A protein surface built largely from β-strands poses a mixed chemical problem. Its nonpolar side chains invite burial, its charged and polar groups need partners if water is displaced, and its open edge offers bare backbone for hydrogen bonding. The target here, S-adenosylmethionine decarboxylase proenzyme from Bacillota, presents all three to a 67-residue minibinder. Every structure and every verdict on binding that follows is computed, not measured.

Target sequence: MRALGRHVLAEVYGCSFEILNDIKKVEEIMVKAALEAGAEIREVCFHKFSPQGVSGVVVISESHLAIHTWPELGYAAVDVFTCGERVNPWDACRYLTEKFKAADVHATEIERGVIEPPQAAAVNL

Starting binder: NKKAIARAILLSQAAFHSSGGLYRARPVRWNADGEILEEEKGDTYIRFDPEIAEAYLEFAEYVEEEQ

Folding the sequences together gives this model.
């Protein structure tokens, strides 16, 4: 089955409060992850919340990378969404989690935009 | 406008994280050394934390659309 987009959801654990609460560092890591994966960046928007926490999005030609941090928990939620074949979302995901010095990473790729979606929505769950 | 595109992306992600679904998914887990601890493939039901959806909505309020 071929999907129109690849979406990696990463839950990143065991990061330091200082890294996750530093808007400049979080932006640097996310931008570099996009560039290392071969993406072309179109827009970068990051915001620091009070008393802590950073959210950001890196818009690329093929879609985006986004992050929300909870420094008080040592946790971040990351979305990497790409279309086409040039950018591998797993490359970006492995890069950024290494730079955040994550102790444990739970990442899941979800196929998005499937042309003929499975009949799983009608399946008894 | 580039900020309008960014905001639209954030709202789309908030909508995605507000719902659940059955998706073809491939979960992977690794440790600090990059060693893969678990890797699976198959159809699965994905339920997302509503706090993540809320984070997207809150962030979108700070990304303004310009003419």

The binder lays two helices across the target's sheet and pairs its first strand with the sheet's edge. Each candidate adds mutations to the working design, the best so far, and is compared with it.

The first candidate combines Ala6 to Ile, Ser12 to Asp and Tyr62 to Trp. Ala6 grazes target Cys45, Val57 and Val59, Ser12 has no steady partner, and Tyr62 rests on target His47 and Phe49. The predicted grip tightens, and this becomes the working design. Ile6 packs on Cys45 and Val57, Asp12 forms a salt bridge with target Arg112, and Trp62 covers Cys45 and hydrogen-bonds to His47. Better filling and charge pairing may both contribute.

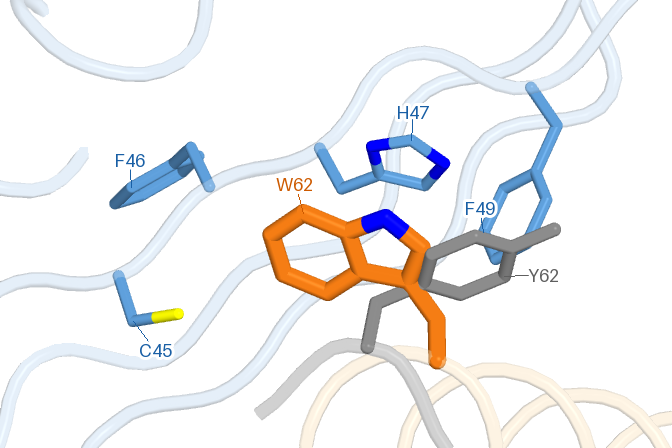
Tyr62 to Trp beside target Cys45, Phe46, His47 and Phe49, with the old side chain gray, the new one orange and target residues blue. Only one of the repeated predictions is pictured each time, with dashes for its possible hydrogen bonds; the discussion ignores those that don't recur across predictions.

The next mutations are Val28 to Phe, Arg29 to Gln and Phe59 to Ala. Val28 touches target Trp90, Arg29 engages Asp104 and His106, and Phe59, on the second helix, covers Cys45, His47, Phe49, Ser55, Gly56, Val57 and His68. The complex is predicted to form far less readily. Phe28 keeps its contacts, Gln29 loses the Asp104 salt bridge, and Ala59 hardly reaches the sheet. The vacated aromatic site is the likeliest cause.

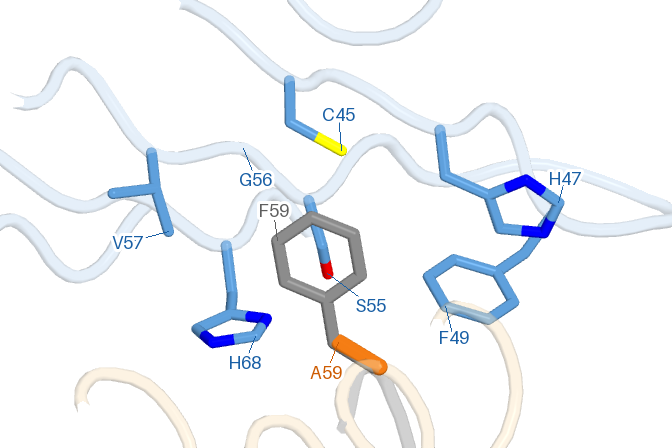
Phe59 to Ala with target Cys45, His47, Phe49, Ser55, Val57 and His68.

Another candidate carries Gln13 to Glu, Pro27 to Gln and Tyr45 to Glu. Gln13 hydrogen-bonds to target His64, Pro27 touches Thr108, and Tyr45 lies on Thr108 and Ile110. Computationally, it binds better than the working design and replaces it. Glu13 retains the His64 bond despite nearby, like-charged target Asp79, Gln27 bonds to Thr108, and Glu45 leaves the interface. Removing proline may also suit the binder's pairing strand.

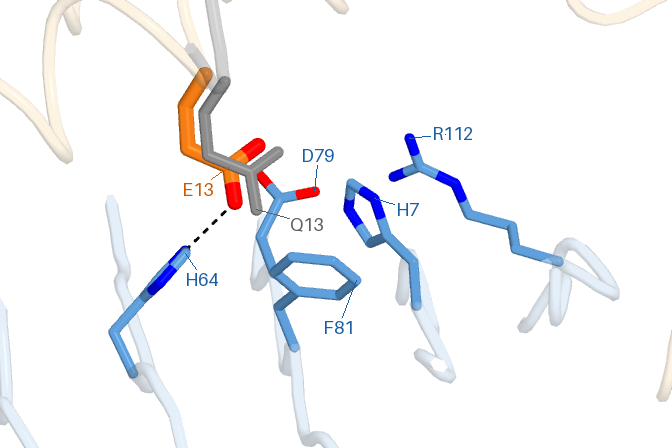
Gln13 to Glu with target His7, His64, Asp79, Phe81 and Arg112.

Glu13 to Ala comes with Ala55 to Asn and Tyr56 to Asp. Glu13 contacts target His64 and Asp79, Ala55 touches His68 and Trp70, and Tyr56 packs on Ala66 and His68 while bonding to Asp79. The predicted hold is essentially unchanged, so the working design stays. Ala13 loses contact, Asn55 keeps its neighbors, and Asp56 bonds to His68. New packing by the first helix on target Val57 and Val59 may offset the losses.

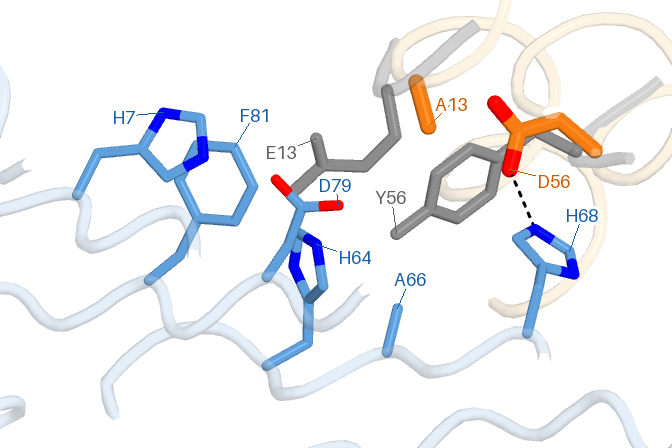
Tyr56 to Asp and Glu13 to Ala with target His64, Ala66, His68 and Asp79.

Modeled next are Ala32 to Met, Ile36 to Val and Phe59 to Gln. Ala32 makes a backbone bond with target Ala103, Ile36 brushes Arg94, and Phe59 spans the patch around Gly56. Together the mutations appear to impair predicted binding. Met32 and Val36 preserve the old contacts, but Gln59 packs only on target Ser55. A flexible amide probably substitutes poorly for a broad ring.

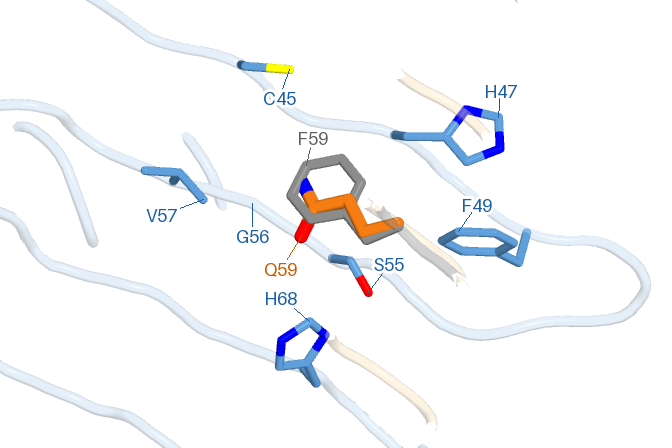
Phe59 to Gln with target Cys45, His47, Phe49, Ser55, Gly56 and His68.

Ile9 to Met, Arg26 to Gly and Asn31 to Leu follow. Ile9 sits on target Val59 and His64, Arg26 pairs its backbone with Glu109, and Asn31 skims Ala103. This set sharply reduces predicted binding. Met9 adds target Ser63, Gly26 keeps the pairing, and Leu31 reaches Asp104, but binder Gly34 loses its bond to target Arg94. Glycine may make the strand too flexible, although the contacts do not settle the cause.

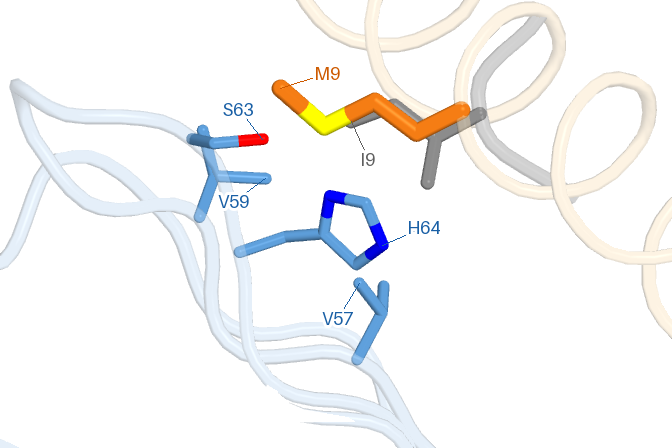
Ile9 to Met with target Val57, Val59, Ser63 and His64.

The binder is next altered by Ala25 to Gly, Asn31 to Met and Ala32 to Leu. Ala25 lightly touches target Thr108 through Ile110, Asn31 grazes Ala103, and Ala32 bonds to its backbone. The modeled grip loosens. Gly25 and Met31 remain marginal, while Leu32 shifts to target Lys101 and Ala102. The Ala103 bond and the binder Gly34 bond to target Arg94 both disappear, suggesting a displaced loop.

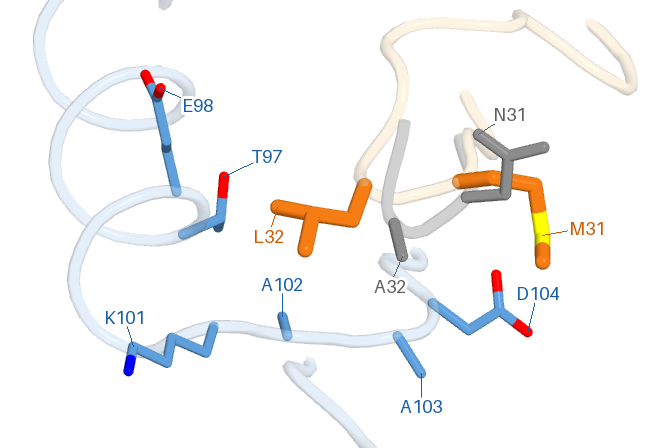
Ala32 to Leu and Asn31 to Met with target Lys101, Ala102, Ala103 and Asp104.

Leu37 to Tyr, Phe48 to Pro and Ile52 to Val come next. Only Ile52 has a steady partner, target Ala77. The complex is expected to form more readily, and all three are carried forward. Tyr37 packs on and hydrogen-bonds to target Asp104, which binder Arg29 releases, and Val52 still meets Ala77. The tyrosine may help, as may loop stiffening by Pro48, which itself makes no steady contact.

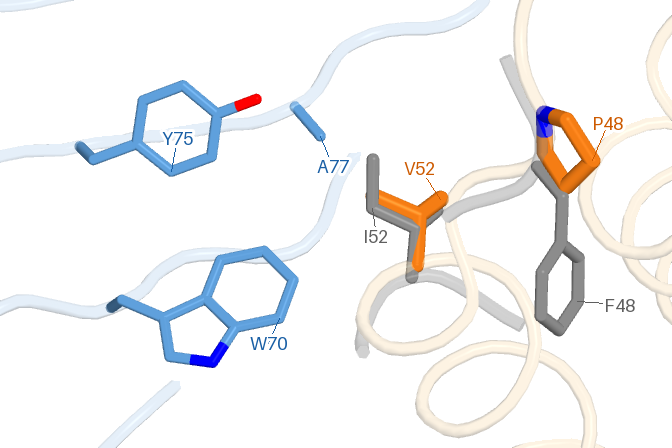
Ile52 to Val and Phe48 to Pro with target Trp70, Tyr75 and Ala77.

The following candidate has Glu13 to Thr, Ala25 to Arg and Glu58 to Phe. Glu13 now bridges to target Arg112 as well as bonding to His64, Ala25 skims the edge strand, and Glu58 leans on Phe49. Computationally, it binds far worse. Thr13 touches only Asp79, Arg25 presses on Thr108, and Phe58 stays on Phe49. Since alanine at 13 is tolerated in another combination, crowding by Arg25 may matter alongside the lost polar bonds.

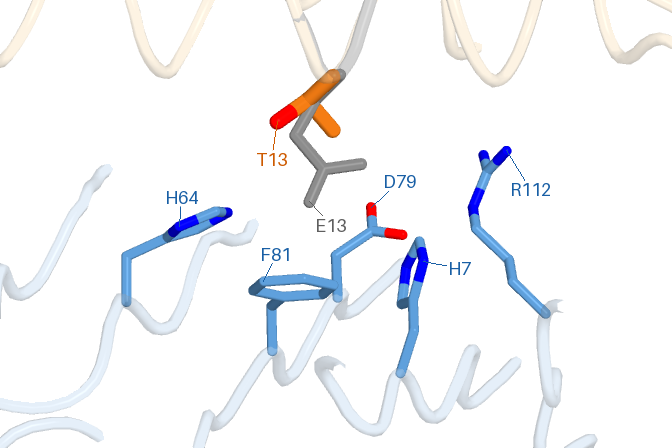
Glu13 to Thr with target His7, His64, Asp79, Phe81 and Arg112.

Phe16 to Ile accompanies Gln27 to Met and Val52 to Ala. Phe16 covers target His7, Leu9, Ile110 and Arg112, Gln27 touches Thr108, and Val52 meets Ala77. In this variant the predicted hold is weaker. Ile16 gives up Leu9 and Ile110, while Met27 and Ala52 make only glancing contact. Thinner nonpolar packing at several places plausibly explains the decline.

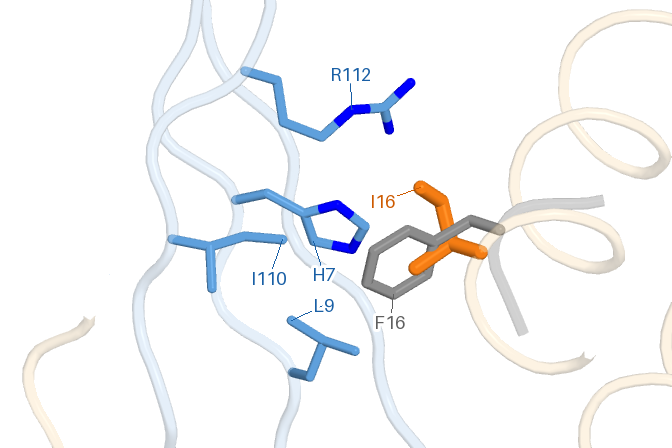
Phe16 to Ile with target His7, Leu9, Ile110 and Arg112.

Modeled in another candidate are Arg29 to Met, Ile36 to Val and Tyr56 to Leu. Arg29 lies on target His106, Ile36 brushes Arg94, and Tyr56 contacts Ala66, His68 and Asp79. Predicted binding is impaired. Met29 and Val36 keep their neighbors, while Leu56 retains only His68. Unlike tyrosine or the tolerated aspartate, leucine cannot hydrogen-bond through its side chain, which may matter on this polar patch.

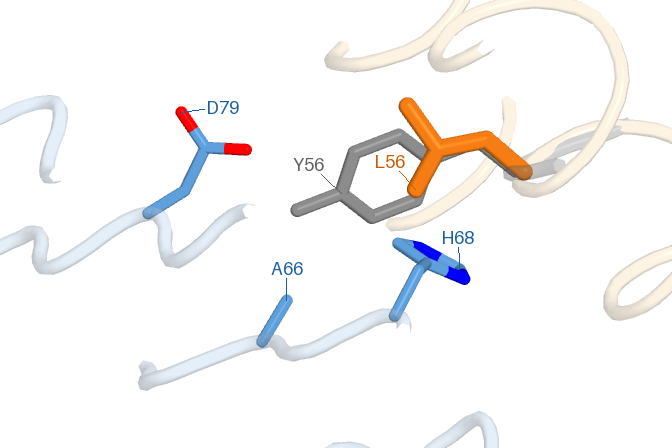
Tyr56 to Leu with target Ala66, His68 and Asp79.

Ile5 to Leu, Arg24 to Asn and Glu40 to Thr concern the margins. Ile5 grazes target Val59, Arg24 skims Glu109 through Glu111, and Glu40 has no steady partner. The mutations do not appreciably alter predicted binding and are not kept. The replacements are similarly detached, so little is probably at stake here.

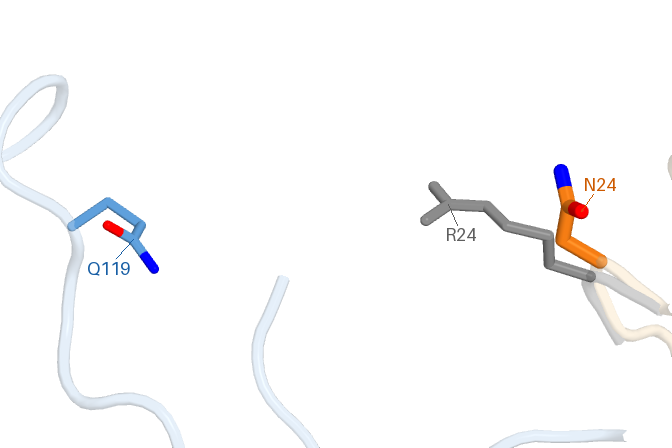
Arg24 to Asn with target Gln119.

The binder next receives Leu22 to Gln, Glu58 to Ile and Phe59 to Tyr. Leu22 lacks steady contact, Glu58 touches target Phe49, and Phe59 covers the Gly56 patch. The predicted grip stays about as it was, and so does the working design. Gln22 remains free and Ile58 keeps Phe49. Tyr59 loses target His47 and Val57 but holds the rest and bonds to the Cys45 backbone, suggesting that the ring is what counts.

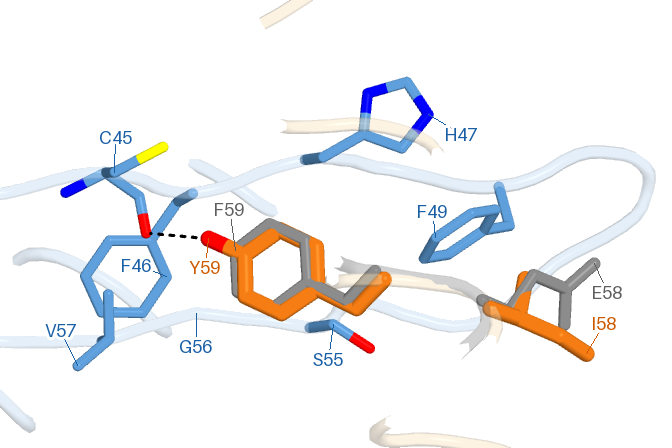
Phe59 to Tyr and Glu58 to Ile with target Cys45, His47, Phe49, Gly56 and Val57.

Glu58 to Lys, Phe59 to Glu and Trp62 to Tyr all fall on the second helix. The original residues touch target Phe49, the Gly56 patch, and Cys45 and His47, respectively. The complex is expected to form less readily. Lys58 disengages, Glu59 bonds to His47 but abandons Cys45, Gly56, Val57 and His68, and Tyr62 keeps only His47. The new bond apparently cannot repay the lost aromatic coverage.

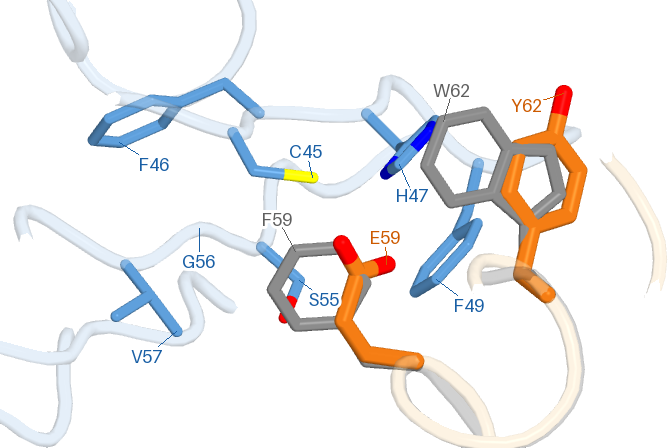
Phe59 to Glu and Trp62 to Tyr with target Cys45, His47, Phe49, Ser55 and Val57.

Another candidate joins Lys2 to Pro, Ala25 to Ser and Glu58 to Asn. Lys2 touches target Glu43, Ala25 skims Thr108 through Ile110, and Glu58 rests on Phe49. Computationally, it binds comparably to the working design, which is retained. Each replacement keeps the same neighbors, and serine is probably small enough to fit where alanine does.

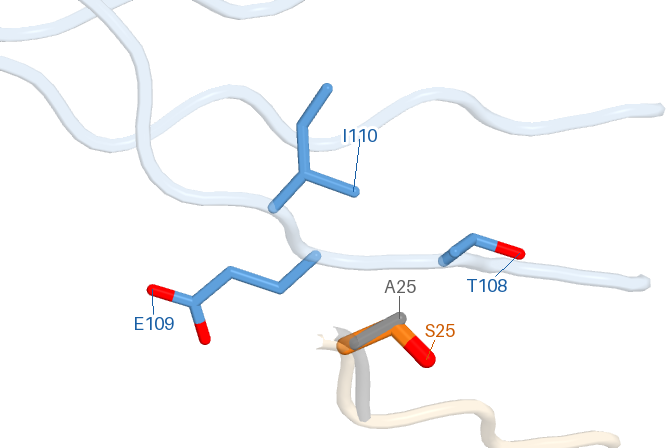
Ala25 to Ser with target Thr108, Glu109 and Ile110.

Asp12 to Tyr comes with Leu22 to Asp and Val28 to Leu. Asp12 bridges to target Arg112, Leu22 is unengaged, and Val28 packs on Trp90 while pairing with Ala107. This variant's modeled hold is about the same, and it is set aside. Asp22 stays free and Leu28 preserves both contacts. Tyr12 hydrogen-bonds to Arg112 and packs on target Phe81, perhaps an even exchange for the salt bridge.

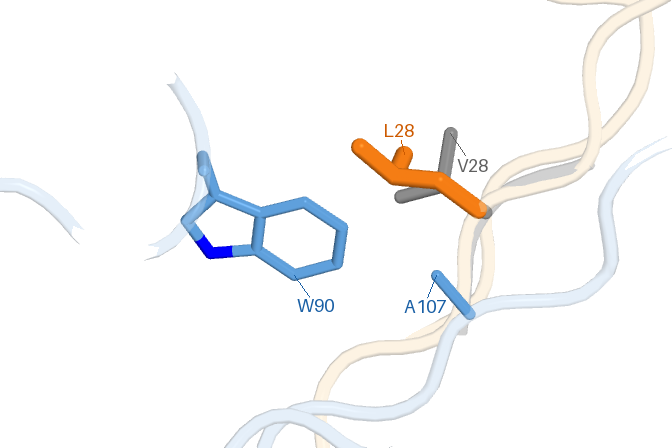
Val28 to Leu with target Trp90 and Ala107.

Phe16 to Tyr, His17 to Asn and Phe59 to Ile are modeled together. Phe16 spans target His7, Leu9, Ile110 and Arg112, His17 bonds to Asp79, and Phe59 covers the Gly56 patch. They appear to impair predicted binding severely. Tyr16 loses Arg112, Asn17 loses the Asp79 bond, and Ile59 keeps only His47 and Ser55. Greasiness alone seems insufficient at 59, though the other losses may share the blame.

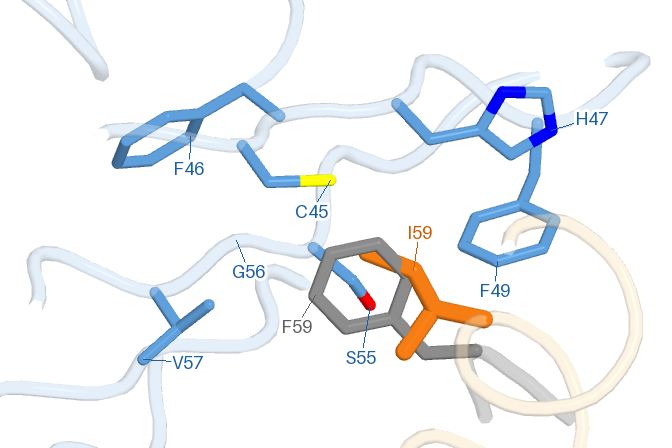
Phe59 to Ile with target Cys45, His47, Phe49, Ser55, Gly56 and Val57.

Arg26 to Asn is combined with Arg29 to Trp and Glu58 to Leu. Arg26 pairs with target Glu109, Arg29 lies on His106, and Glu58 touches Phe49. The set leaves predicted binding about level and is not adopted. All these contacts persist, and because the bond at 26 uses the backbone, arginine's charge seems dispensable there.

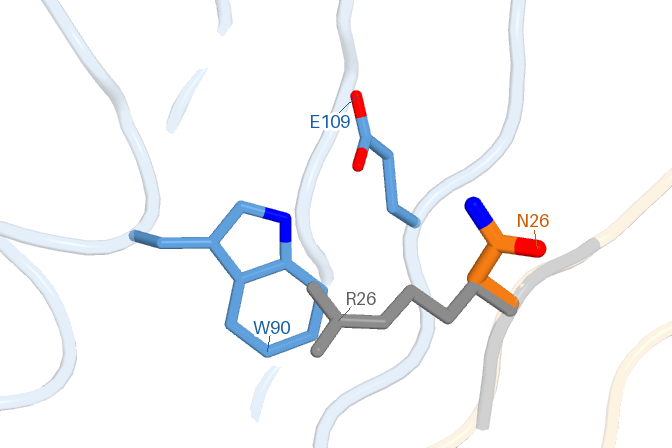
Arg26 to Asn with target Trp90 and Glu109.

The best design overall is the eighth candidate, which carries Ile6, Asp12, Glu13, Gln27, Tyr37, Glu45, Pro48, Val52 and Trp62. It is predicted to bind far better than the starting design, with a confidently modeled interface.

Final binder: NKKAIIRAILLDEAAFHSSGGLYRARQVRWNADGEIYEEEKGDTEIRPDPEVAEAYLEFAEWVEEEQ

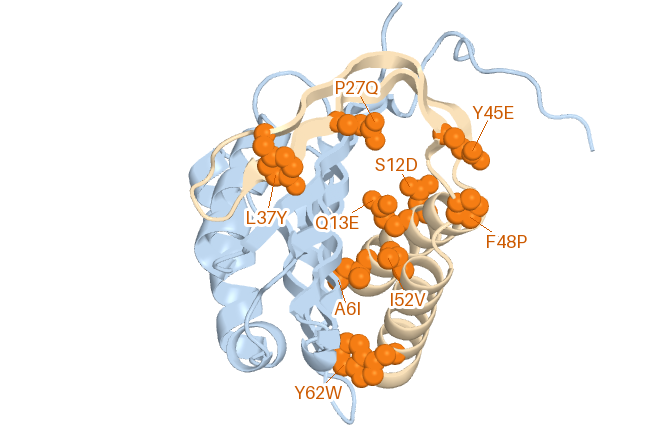
The whole final complex, with the target pale blue, the binder pale orange and side chains that differ from the start as orange spheres.

Because mutations always come in groups, preferences at single positions remain inferences. The predictions most clearly favor an aromatic ring, phenylalanine or tyrosine, at binder position 59 over target Gly56. They also favor Trp62 beside target His47, Phe16 over Leu9 and Ile110, and aliphatic side chains at 6, 9 and 52. Polar partners suit the remaining face: binder 12 and 13 for target Arg112 and His64, 17 and 56 for Asp79 and His68, and Tyr37 for Asp104.

Along the sheet's edge, the favored designs maintain backbone pairing from binder 26 to 32, with Trp30, never mutated, lying against target Trp90, Cys93, Arg94 and Thr97. Binder positions 22 and 58 accept varied side chains. The predictions disfavor nonaromatic residues at 59, glycine in the pairing strand, bulk at 25 or 32, and a purely aliphatic side chain at 56.